Substitutions in a nanobody modelled against a DUF6950 domain-containing protein

The target was a DUF6950 domain-containing protein from Hyphomicrobiales.

Target sequence: MTIEEFMTAEAAKPFRWGKTDCASTADRWVRIVTGFSPMSVFGRQHQTEEEARQWLREPGSIAVAVNRVMRASGFRKTKEPASGDVGLIIHDGKLCMAIHTGSIWFSRDENGLIGAPLNSVWKAWRIECL

Starting nanobody sequence (both chains numbered sequentially): QVQLQESGGGLVQAGGSLTLSCAVSGLTLSYDTMGWFRQAPGKEREFVAAIMWRVDFTYYTDSVKGRFTISRDNAKNTVFLQMNSLKPEDTAVYYCAAIQGSFYILSPRPELYDYWGQGTQVTVSS

Structure prediction before any mutation:
Amino acid sequence: MTIEEFMTAEAAKPFRWGKTDCASTADRWVRIVTGFSPMSVFGRQHQTEEEARQWLREPGSIAVAVNRVMRASGFRKTKEPASGDVGLIIHDGKLCMAIHTGSIWFSRDENGLIGAPLNSVWKAWRIECL
Amino acid sequence: QVQLQESGGGLVQAGGSLTLSCAVSGLTLSYDTMGWFRQAPGKEREFVAAIMWRVDFTYYTDSVKGRFTISRDNAKNTVFLQMNSLKPEDTAVYYCAAIQGSFYILSPRPELYDYWGQGTQVTVSS
């Protein structure tokens, strides 16, 4: 599945905390590329809708959680992200998980799909079949 | 002063084709979303299609998928809607709209669009 095909499929989905939020969307992409879901194996297993909202809205909290999960999964940080890589972007003072498409960072929020400038990235991880 | 000006509307028989244009002035398009909406008499304005301006990523409402194509010409600051296999149900006033921002927001929700054109009538006869 190409990144363009993935974006099209995600565009058809309504926003749902814990299912089609920015973190869940990025995790689905990683599973497609690698066959492995970092959040399923190393992520939090007792998330509620309220806990997911708190976790995804607080930049420090999401940064710690994502760093831990990515390290445990064996994904390496990169300063030169490329198409298919995953990162944390800064939007309106918040960190959001996003996917590098080659031209933008693809993400989502309650209003719809987000395309962010490539320079919006805070940290990125190389996503490749392990 | 931002202006969106639609053109290309008209009368066409069912099964026919029509190309709408939307010229954008007063706005340097960057991380902006362009969209098409339509409104039939007595109905709410509904989403048709949208495009991320600098990235050829498009989104369509289900009833037009495979028949309509949104595109743009960056050099002309113009958005197009190619409408094929037209049906009487496609009869409406078609509006061009834009979301201006630092990030693309690709959404079917009309309240998120900052700028609107005056509309162009499309009439599909049986």

All structures and outcomes described here were computed, and none was measured experimentally.

The first candidate combined p.Ser102Gln, p.Tyr104Val and p.Arg109Lys in the nanobody's CDR3 loop. Ser102 had grazed target Pro117, Tyr104 had packed against target Ile104 and Gly115 with a backbone hydrogen bond to the latter, and Arg109 had hydrogen-bonded to target Asn111. Together, the substitutions were predicted to destabilize the complex severely. No reliable binding pose emerged, and the loss could not be assigned to any one change. The starting design remained the parent sequence, the best so far.

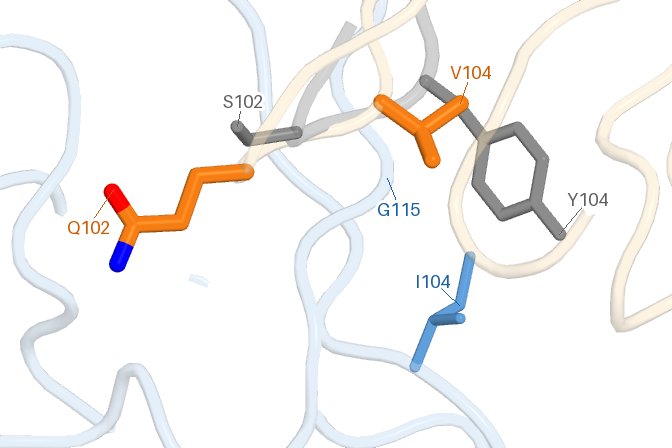
Substitutions p.Tyr104Val and p.Ser102Gln near target Ile104 and Gly115, with old side chains in gray, new ones in orange and target residues in blue. Each close-up shows one of several predicted models, with close polar atoms joined by dashes; some don't hold up in repeat predictions, and the text doesn't count them.

Next, p.Phe103Leu replaced a CDR3 ring that lay against target His91, Ile114, Ala116 and Pro117. Predicted binding was essentially unchanged, and the parent sequence was kept. Leucine retained all of these contacts except Pro117, suggesting that this largely nonpolar patch did not require an aromatic partner.

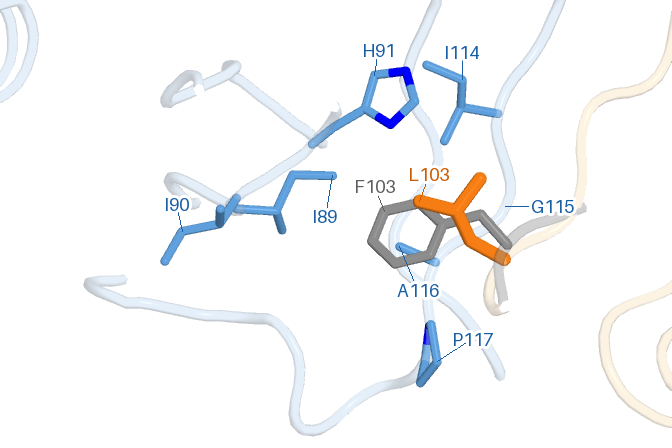
Substitution p.Phe103Leu with target His91, Ile114, Ala116 and Pro117.

In CDR3, p.Ser107Asp altered a serine that hydrogen-bonded to the backbone of target Asn111. The modelled interface deteriorated sharply, and the candidate was dropped. It had no dependable pose. A negative charge may have been unwelcome beside a target loop flanked by the acidic Asp109 and Glu110.

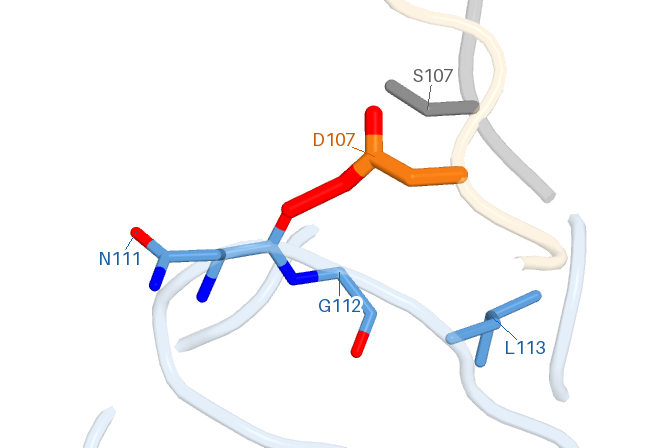
Substitution p.Ser107Asp with target Asn111, Gly112 and Leu113.

The CDR2 substitution p.Thr58Ala involved a residue with no persistent target contact. It was predicted to stabilize the complex and was incorporated into the parent sequence. Alanine made no steady contact either, although nanobody Phe103 now also reached target Ile90 and Ser120. Any benefit was presumably indirect, perhaps through the positioning of the neighboring nanobody residues Phe57 and Tyr59.

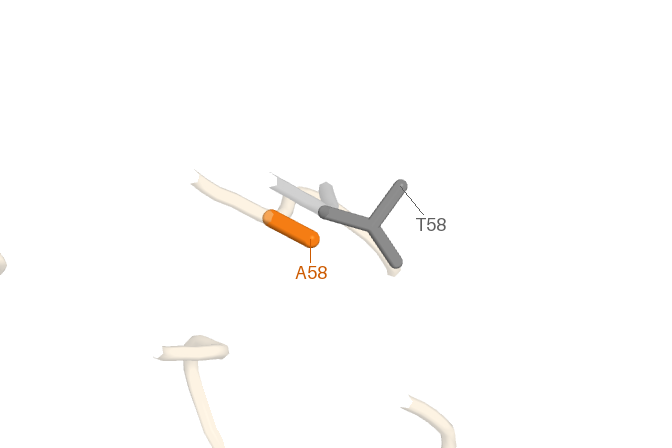
Substitution p.Thr58Ala, with no target residue close enough to be drawn.

With p.Tyr104Asp, a short, charged side chain replaced the CDR3 ring that rested on target Ile104 and Gly115. Binding was predicted to diminish greatly, so the parent sequence stood. The model found no convincing pose, plausibly because aspartate could not cover the nonpolar isoleucine and would be costly to remove from water.

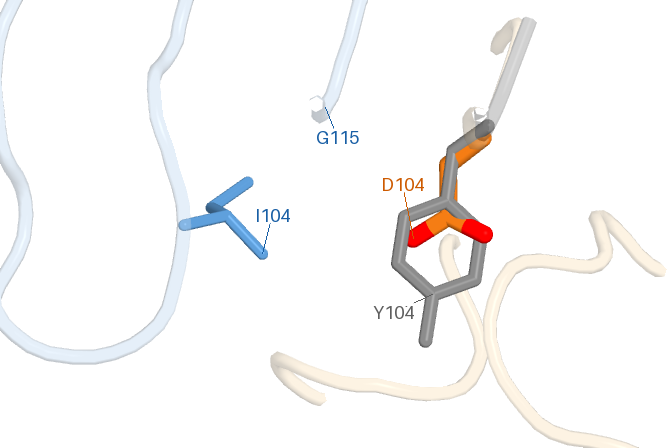
Substitution p.Tyr104Asp with target Ile104 and Gly115.

Another candidate carried p.Phe103His, at a residue then touching target Ile90, His91, Ala116, Pro117 and Ser120. The modelled interface neither improved nor deteriorated appreciably, and phenylalanine was retained. Histidine packed against target His91, Ala116 and Pro117 and hydrogen-bonded to His91. That bond may have offset the lost packing, and the position evidently tolerated some polarity.

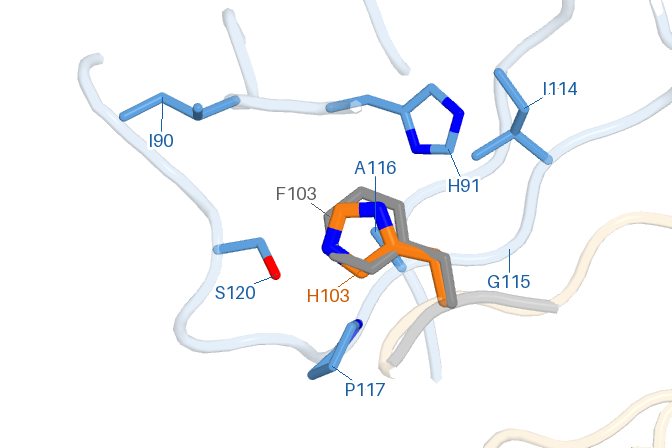
Substitution p.Phe103His with target Ile90, His91, Ala116, Pro117 and Ser120.

The substitution p.Leu106Arg changed a CDR3 residue joined to target Leu113 by a backbone-to-backbone hydrogen bond. A large destabilization of the complex was predicted, and the change was discarded. No pose could be assigned with confidence. Since arginine has the same backbone groups, the likely difficulty was fitting its long, charged side chain beside the target leucine.

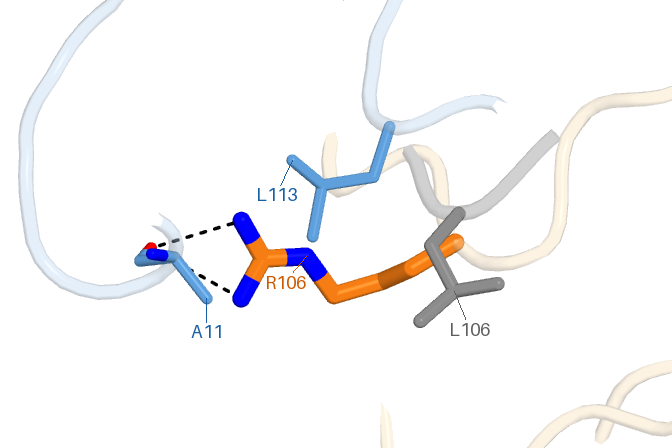
Substitution p.Leu106Arg with target Ala11 and Leu113.

Then p.Tyr104Val was tested alone, at the tyrosine that packed against target Ile104 and Gly115 and bonded to the Gly115 backbone. The modelled interface deteriorated markedly, and tyrosine stayed. Valine preserved both interactions with Gly115 but did not reach Ile104. Nanobody Met52 also shifted from target Ile104 to Leu113, while nanobody Phe57 lost Leu113. Hydrophobicity alone therefore seemed insufficient without the reach of the ring.

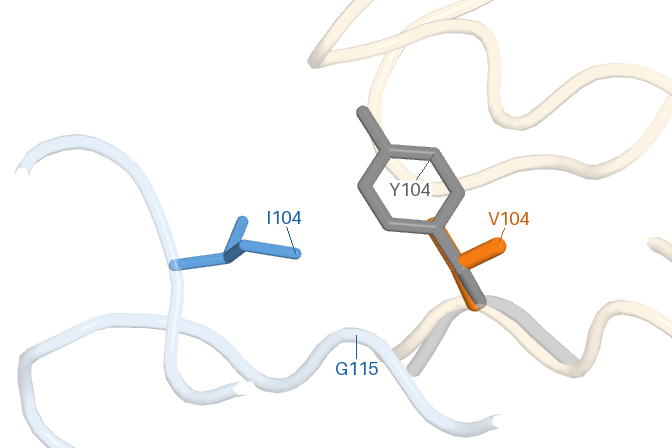
Substitution p.Tyr104Val with target Ile104 and Gly115.

In CDR2, p.Phe57Lys replaced a ring lying against Met7, Thr8 and Ala11 of a target helix and against target Leu113. This was predicted to diminish binding drastically and was not carried forward. The candidate lacked a credible pose, probably because a flexible, charged lysine was a poor cover for this mostly nonpolar surface.

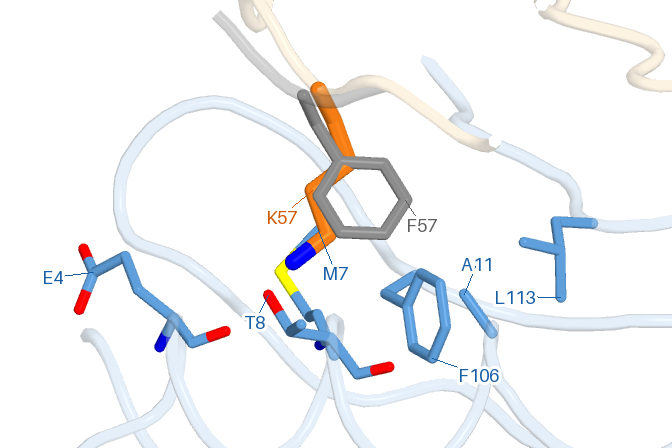
Substitution p.Phe57Lys, laid onto the parent's pose, with target Met7, Thr8, Ala11 and Leu113.

One candidate joined p.Asp32Ser in CDR1 with p.Ile105Arg and p.Leu112Ile in CDR3. Asp32 had no steady target contact, Ile105 only brushed target Leu113, and Leu112 packed against target Asn111. The combination was predicted to boost binding and became the parent sequence. Arg105 formed a salt bridge with target Asp109 and lay against target Asn111 and Gly112, whereas Ser32 made no lasting contact and Ile112 kept Asn111. Elsewhere, nanobody Tyr59 gained target Thr8 and nanobody Arg109 bonded to the backbone of target Glu110, while nanobody Met52, Phe57 and Phe103 lost some packing. The charge pair was an appealing explanation, but the three contributions were not separated.

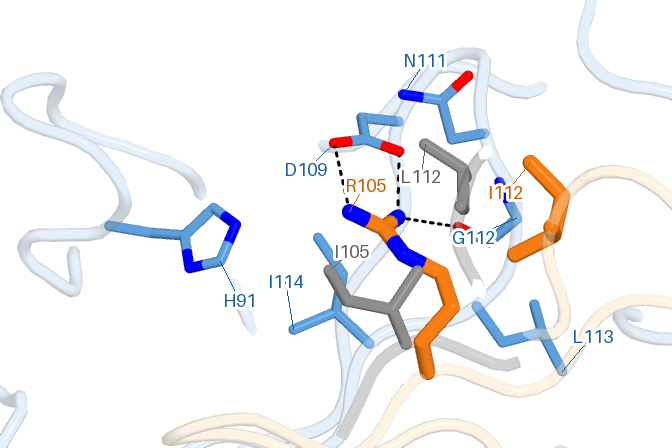
Substitutions p.Ile105Arg and p.Leu112Ile with target Asp109, Asn111, Gly112 and Leu113.

On this background, p.Tyr104Asp was examined again, the tyrosine still contacting target Ile104 and Gly115. It was predicted to destabilize the complex strongly and was rejected. This time a pose was obtained, in which aspartate kept the packing and backbone bond at Gly115 but missed Ile104. Nanobody Met52 gained target Leu113, and nanobody Tyr59 lost target Thr8. As with valine, the backbone bond apparently could not compensate for the missing ring.

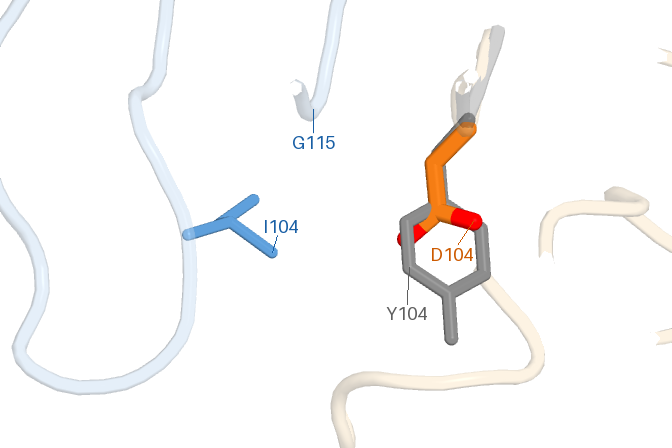
Substitution p.Tyr104Asp with target Ile104 and Gly115.

The CDR3 substitutions p.Ser102Gly, p.Phe103Tyr and p.Arg105Tyr were introduced together. Ser102 had skimmed target Pro117, Phe103 had packed against target His91 and Ile114, and Arg105 had paired with target Asp109. The modelled interface deteriorated substantially, and none was adopted. Gly102 still skimmed Pro117, and Tyr103 exchanged Ile114 for Ala116. Tyr105 hydrogen-bonded to target His91 and Asp109 and packed broadly around them, yet these added contacts brought no net gain. Loss of the salt bridge or greater flexibility at the glycine could have been responsible.

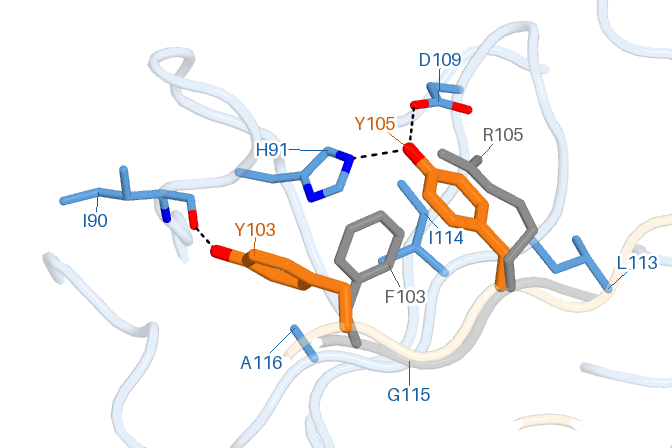
Substitutions p.Arg105Tyr and p.Phe103Tyr with target His91, Asp109, Ile114 and Ala116.

A single substitution, p.Arg105Thr, addressed the arginine that paired with target Asp109 and rested on target Asn111 and Gly112. Predicted binding diminished steeply, leaving the parent sequence in place. Threonine made only glancing contact with target Asn111 and Leu113. Nanobody Ser107 regained its bond to the Asn111 backbone, and nanobody Tyr59 lost target Thr8. The result suggested that arginine's charge and length both suited this acidic part of the target.

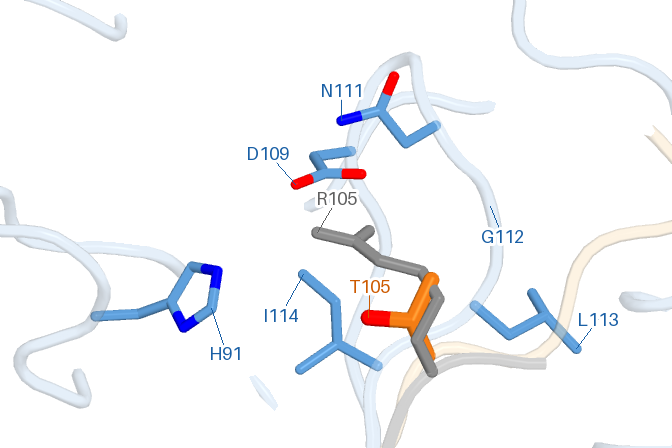
Substitution p.Arg105Thr with target Asp109, Asn111, Gly112 and Leu113.

Taken alone, p.Phe103Tyr added a hydroxyl to the ring lying against target His91 and Ile114. No appreciable change in the stability of the complex was predicted, and the parent sequence was retained. Tyrosine kept both contacts, although nanobody Tyr59 lost target Thr8. The earlier triple candidate's decline thus probably involved position 102 or 105, and the Tyr59 contact with Thr8 appeared dispensable.

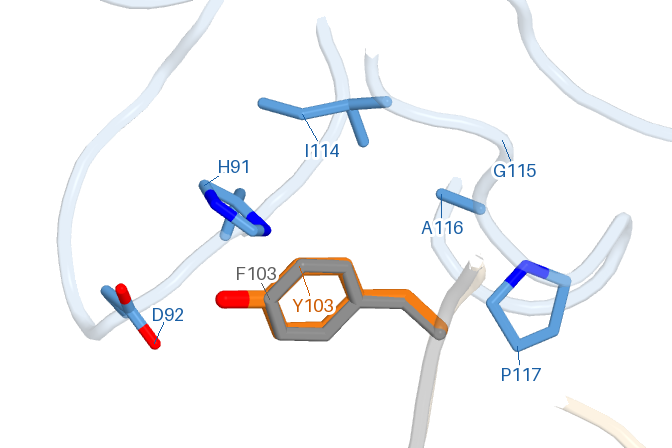
Substitution p.Phe103Tyr with target His91 and Ile114.

In p.Ser107Gly, the side chain was removed from a serine that by then only lightly touched target Asn111. The modelled interface deteriorated, and serine was kept. Glycine had no stable contact, nanobody Arg109 lost its bond to the target Glu110 backbone, and nanobody Ile112 lost target Asn111. Serine may have helped hold this stretch of CDR3 in shape, a role that neither flexible glycine nor charged aspartate seemed to fill.

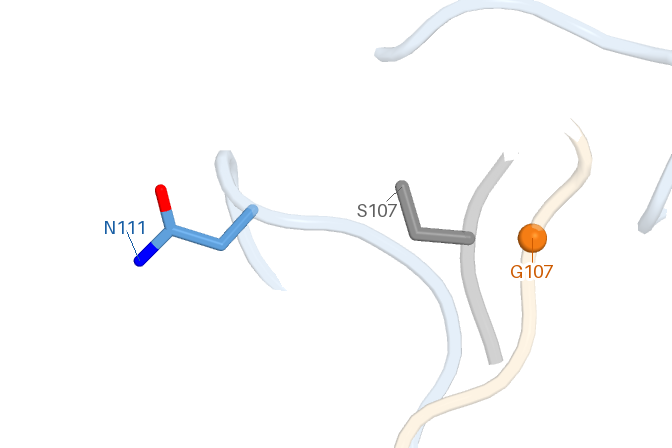
Substitution p.Ser107Gly with target Asn111.

A further candidate combined p.Val55Arg and p.Phe57Ser in CDR2 with p.Phe103Gly in CDR3. Val55 had packed against target Ile104, Phe57 against target Met7 and Thr8, and Phe103 against target His91 and Ile114. The set was predicted to destabilize the complex profoundly and was abandoned. No trustworthy pose remained. Removing three hydrophobic side chains at once was the likely cause, though their individual shares were unknown.

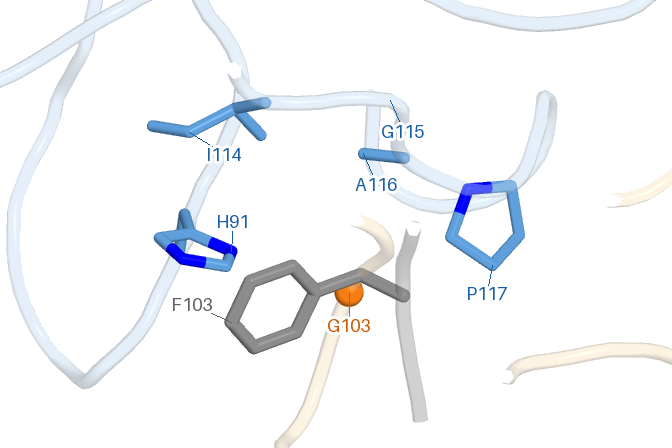
Substitution p.Phe103Gly with target His91, Ile114, Ala116 and Pro117.

The substitution p.Arg54Asp reversed the charge of a CDR2 residue that had no sustained contact with the target. Binding was predicted to be boosted, and the candidate became the parent sequence. Aspartate likewise made no steady contact, so the contacts did not explain the gain. An effect on loop conformation or longer-range electrostatics was possible.

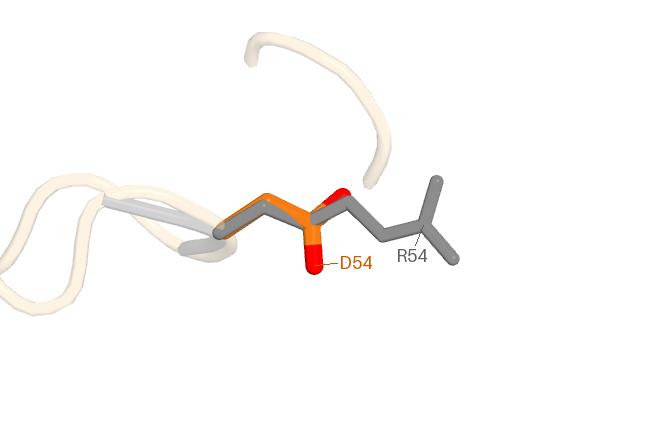
Substitution p.Arg54Asp, with no target residue close enough to be drawn.

In another candidate, p.Tyr31Ile in CDR1 accompanied p.Tyr104Asp and p.Pro108Ser in CDR3. Tyr31 had rested on target Pro117, Tyr104 had engaged target Ile104 and Gly115, and Pro108 had no consistent contact. The modelled interface deteriorated heavily, and the parent sequence was unchanged. Neither Ile31 nor Ser108 made steady contact, and Asp104 held Gly115 without reaching Ile104. The aspartate could have accounted for the decline by itself, given its earlier results, so the other two changes could not be judged.

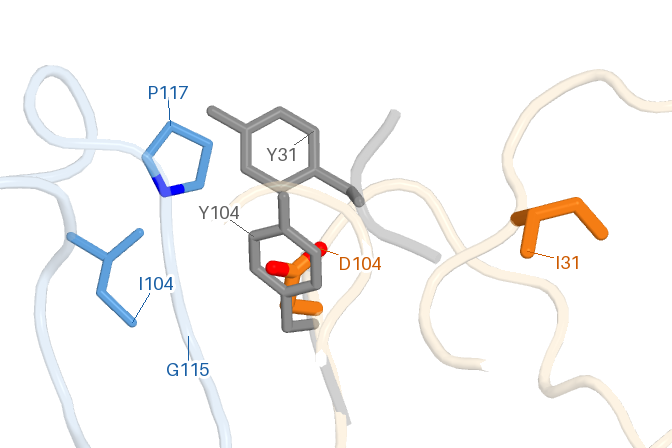
Substitutions p.Tyr104Asp and p.Tyr31Ile with target Ile104, Gly115 and Pro117.

The best design overall carried p.Asp32Ser, p.Arg54Asp, p.Thr58Ala, p.Ile105Arg and p.Leu112Ile. Its interface was modelled with confidence, and it was predicted to bind far better than the starting nanobody.

Final nanobody sequence: QVQLQESGGGLVQAGGSLTLSCAVSGLTLSYSTMGWFRQAPGKEREFVAAIMWDVDFAYYTDSVKGRFTISRDNAKNTVFLQMNSLKPEDTAVYYCAAIQGSFYRLSPRPEIYDYWGQGTQVTVSS

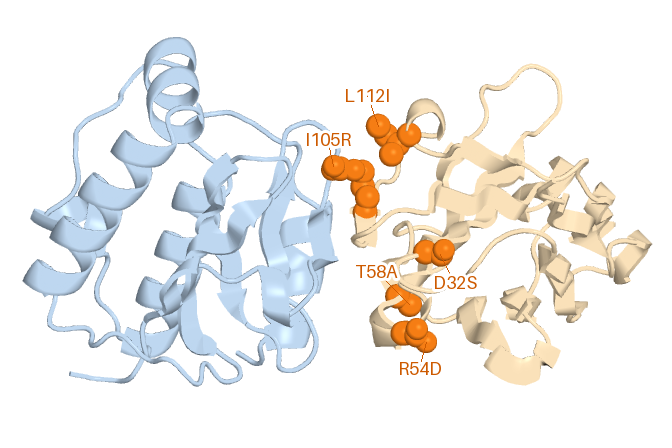
The final complex, with the target in pale blue, the nanobody in pale orange and side chains that differ from the start as orange spheres.

Overall, the predictions favored a CDR3 running along a target strand, with nanobody Tyr104 and Leu106 forming backbone hydrogen bonds to target Gly115 and Leu113. Side chains mattered at both positions, with a large ring preferred at 104 to cover target Ile104, and nonpolar leucine preferred to arginine at 106. At the adjoining acidic region, the models favored nanobody Arg105 paired with target Asp109, and a small, neutral serine at 107. Nanobody Arg109 and Ile112 also engaged the target loop at Glu110 and Asn111, although neither was varied alone.

On the target helix bearing Met7 and Thr8, the predictions favored phenylalanine at nanobody position 57, accompanied by Tyr59. Nanobody Val55 and Tyr31 added packing against target Ile104 and Pro117, respectively, but their importance was not isolated. Position 103 was permissive, accepting leucine, histidine or tyrosine without gain, and Asp54 and Ala58 were favored despite lacking steady contacts. The models argued against charged residues at nanobody positions 57, 104, 106 and 107, short side chains at 104 and 105, and glycine at 107.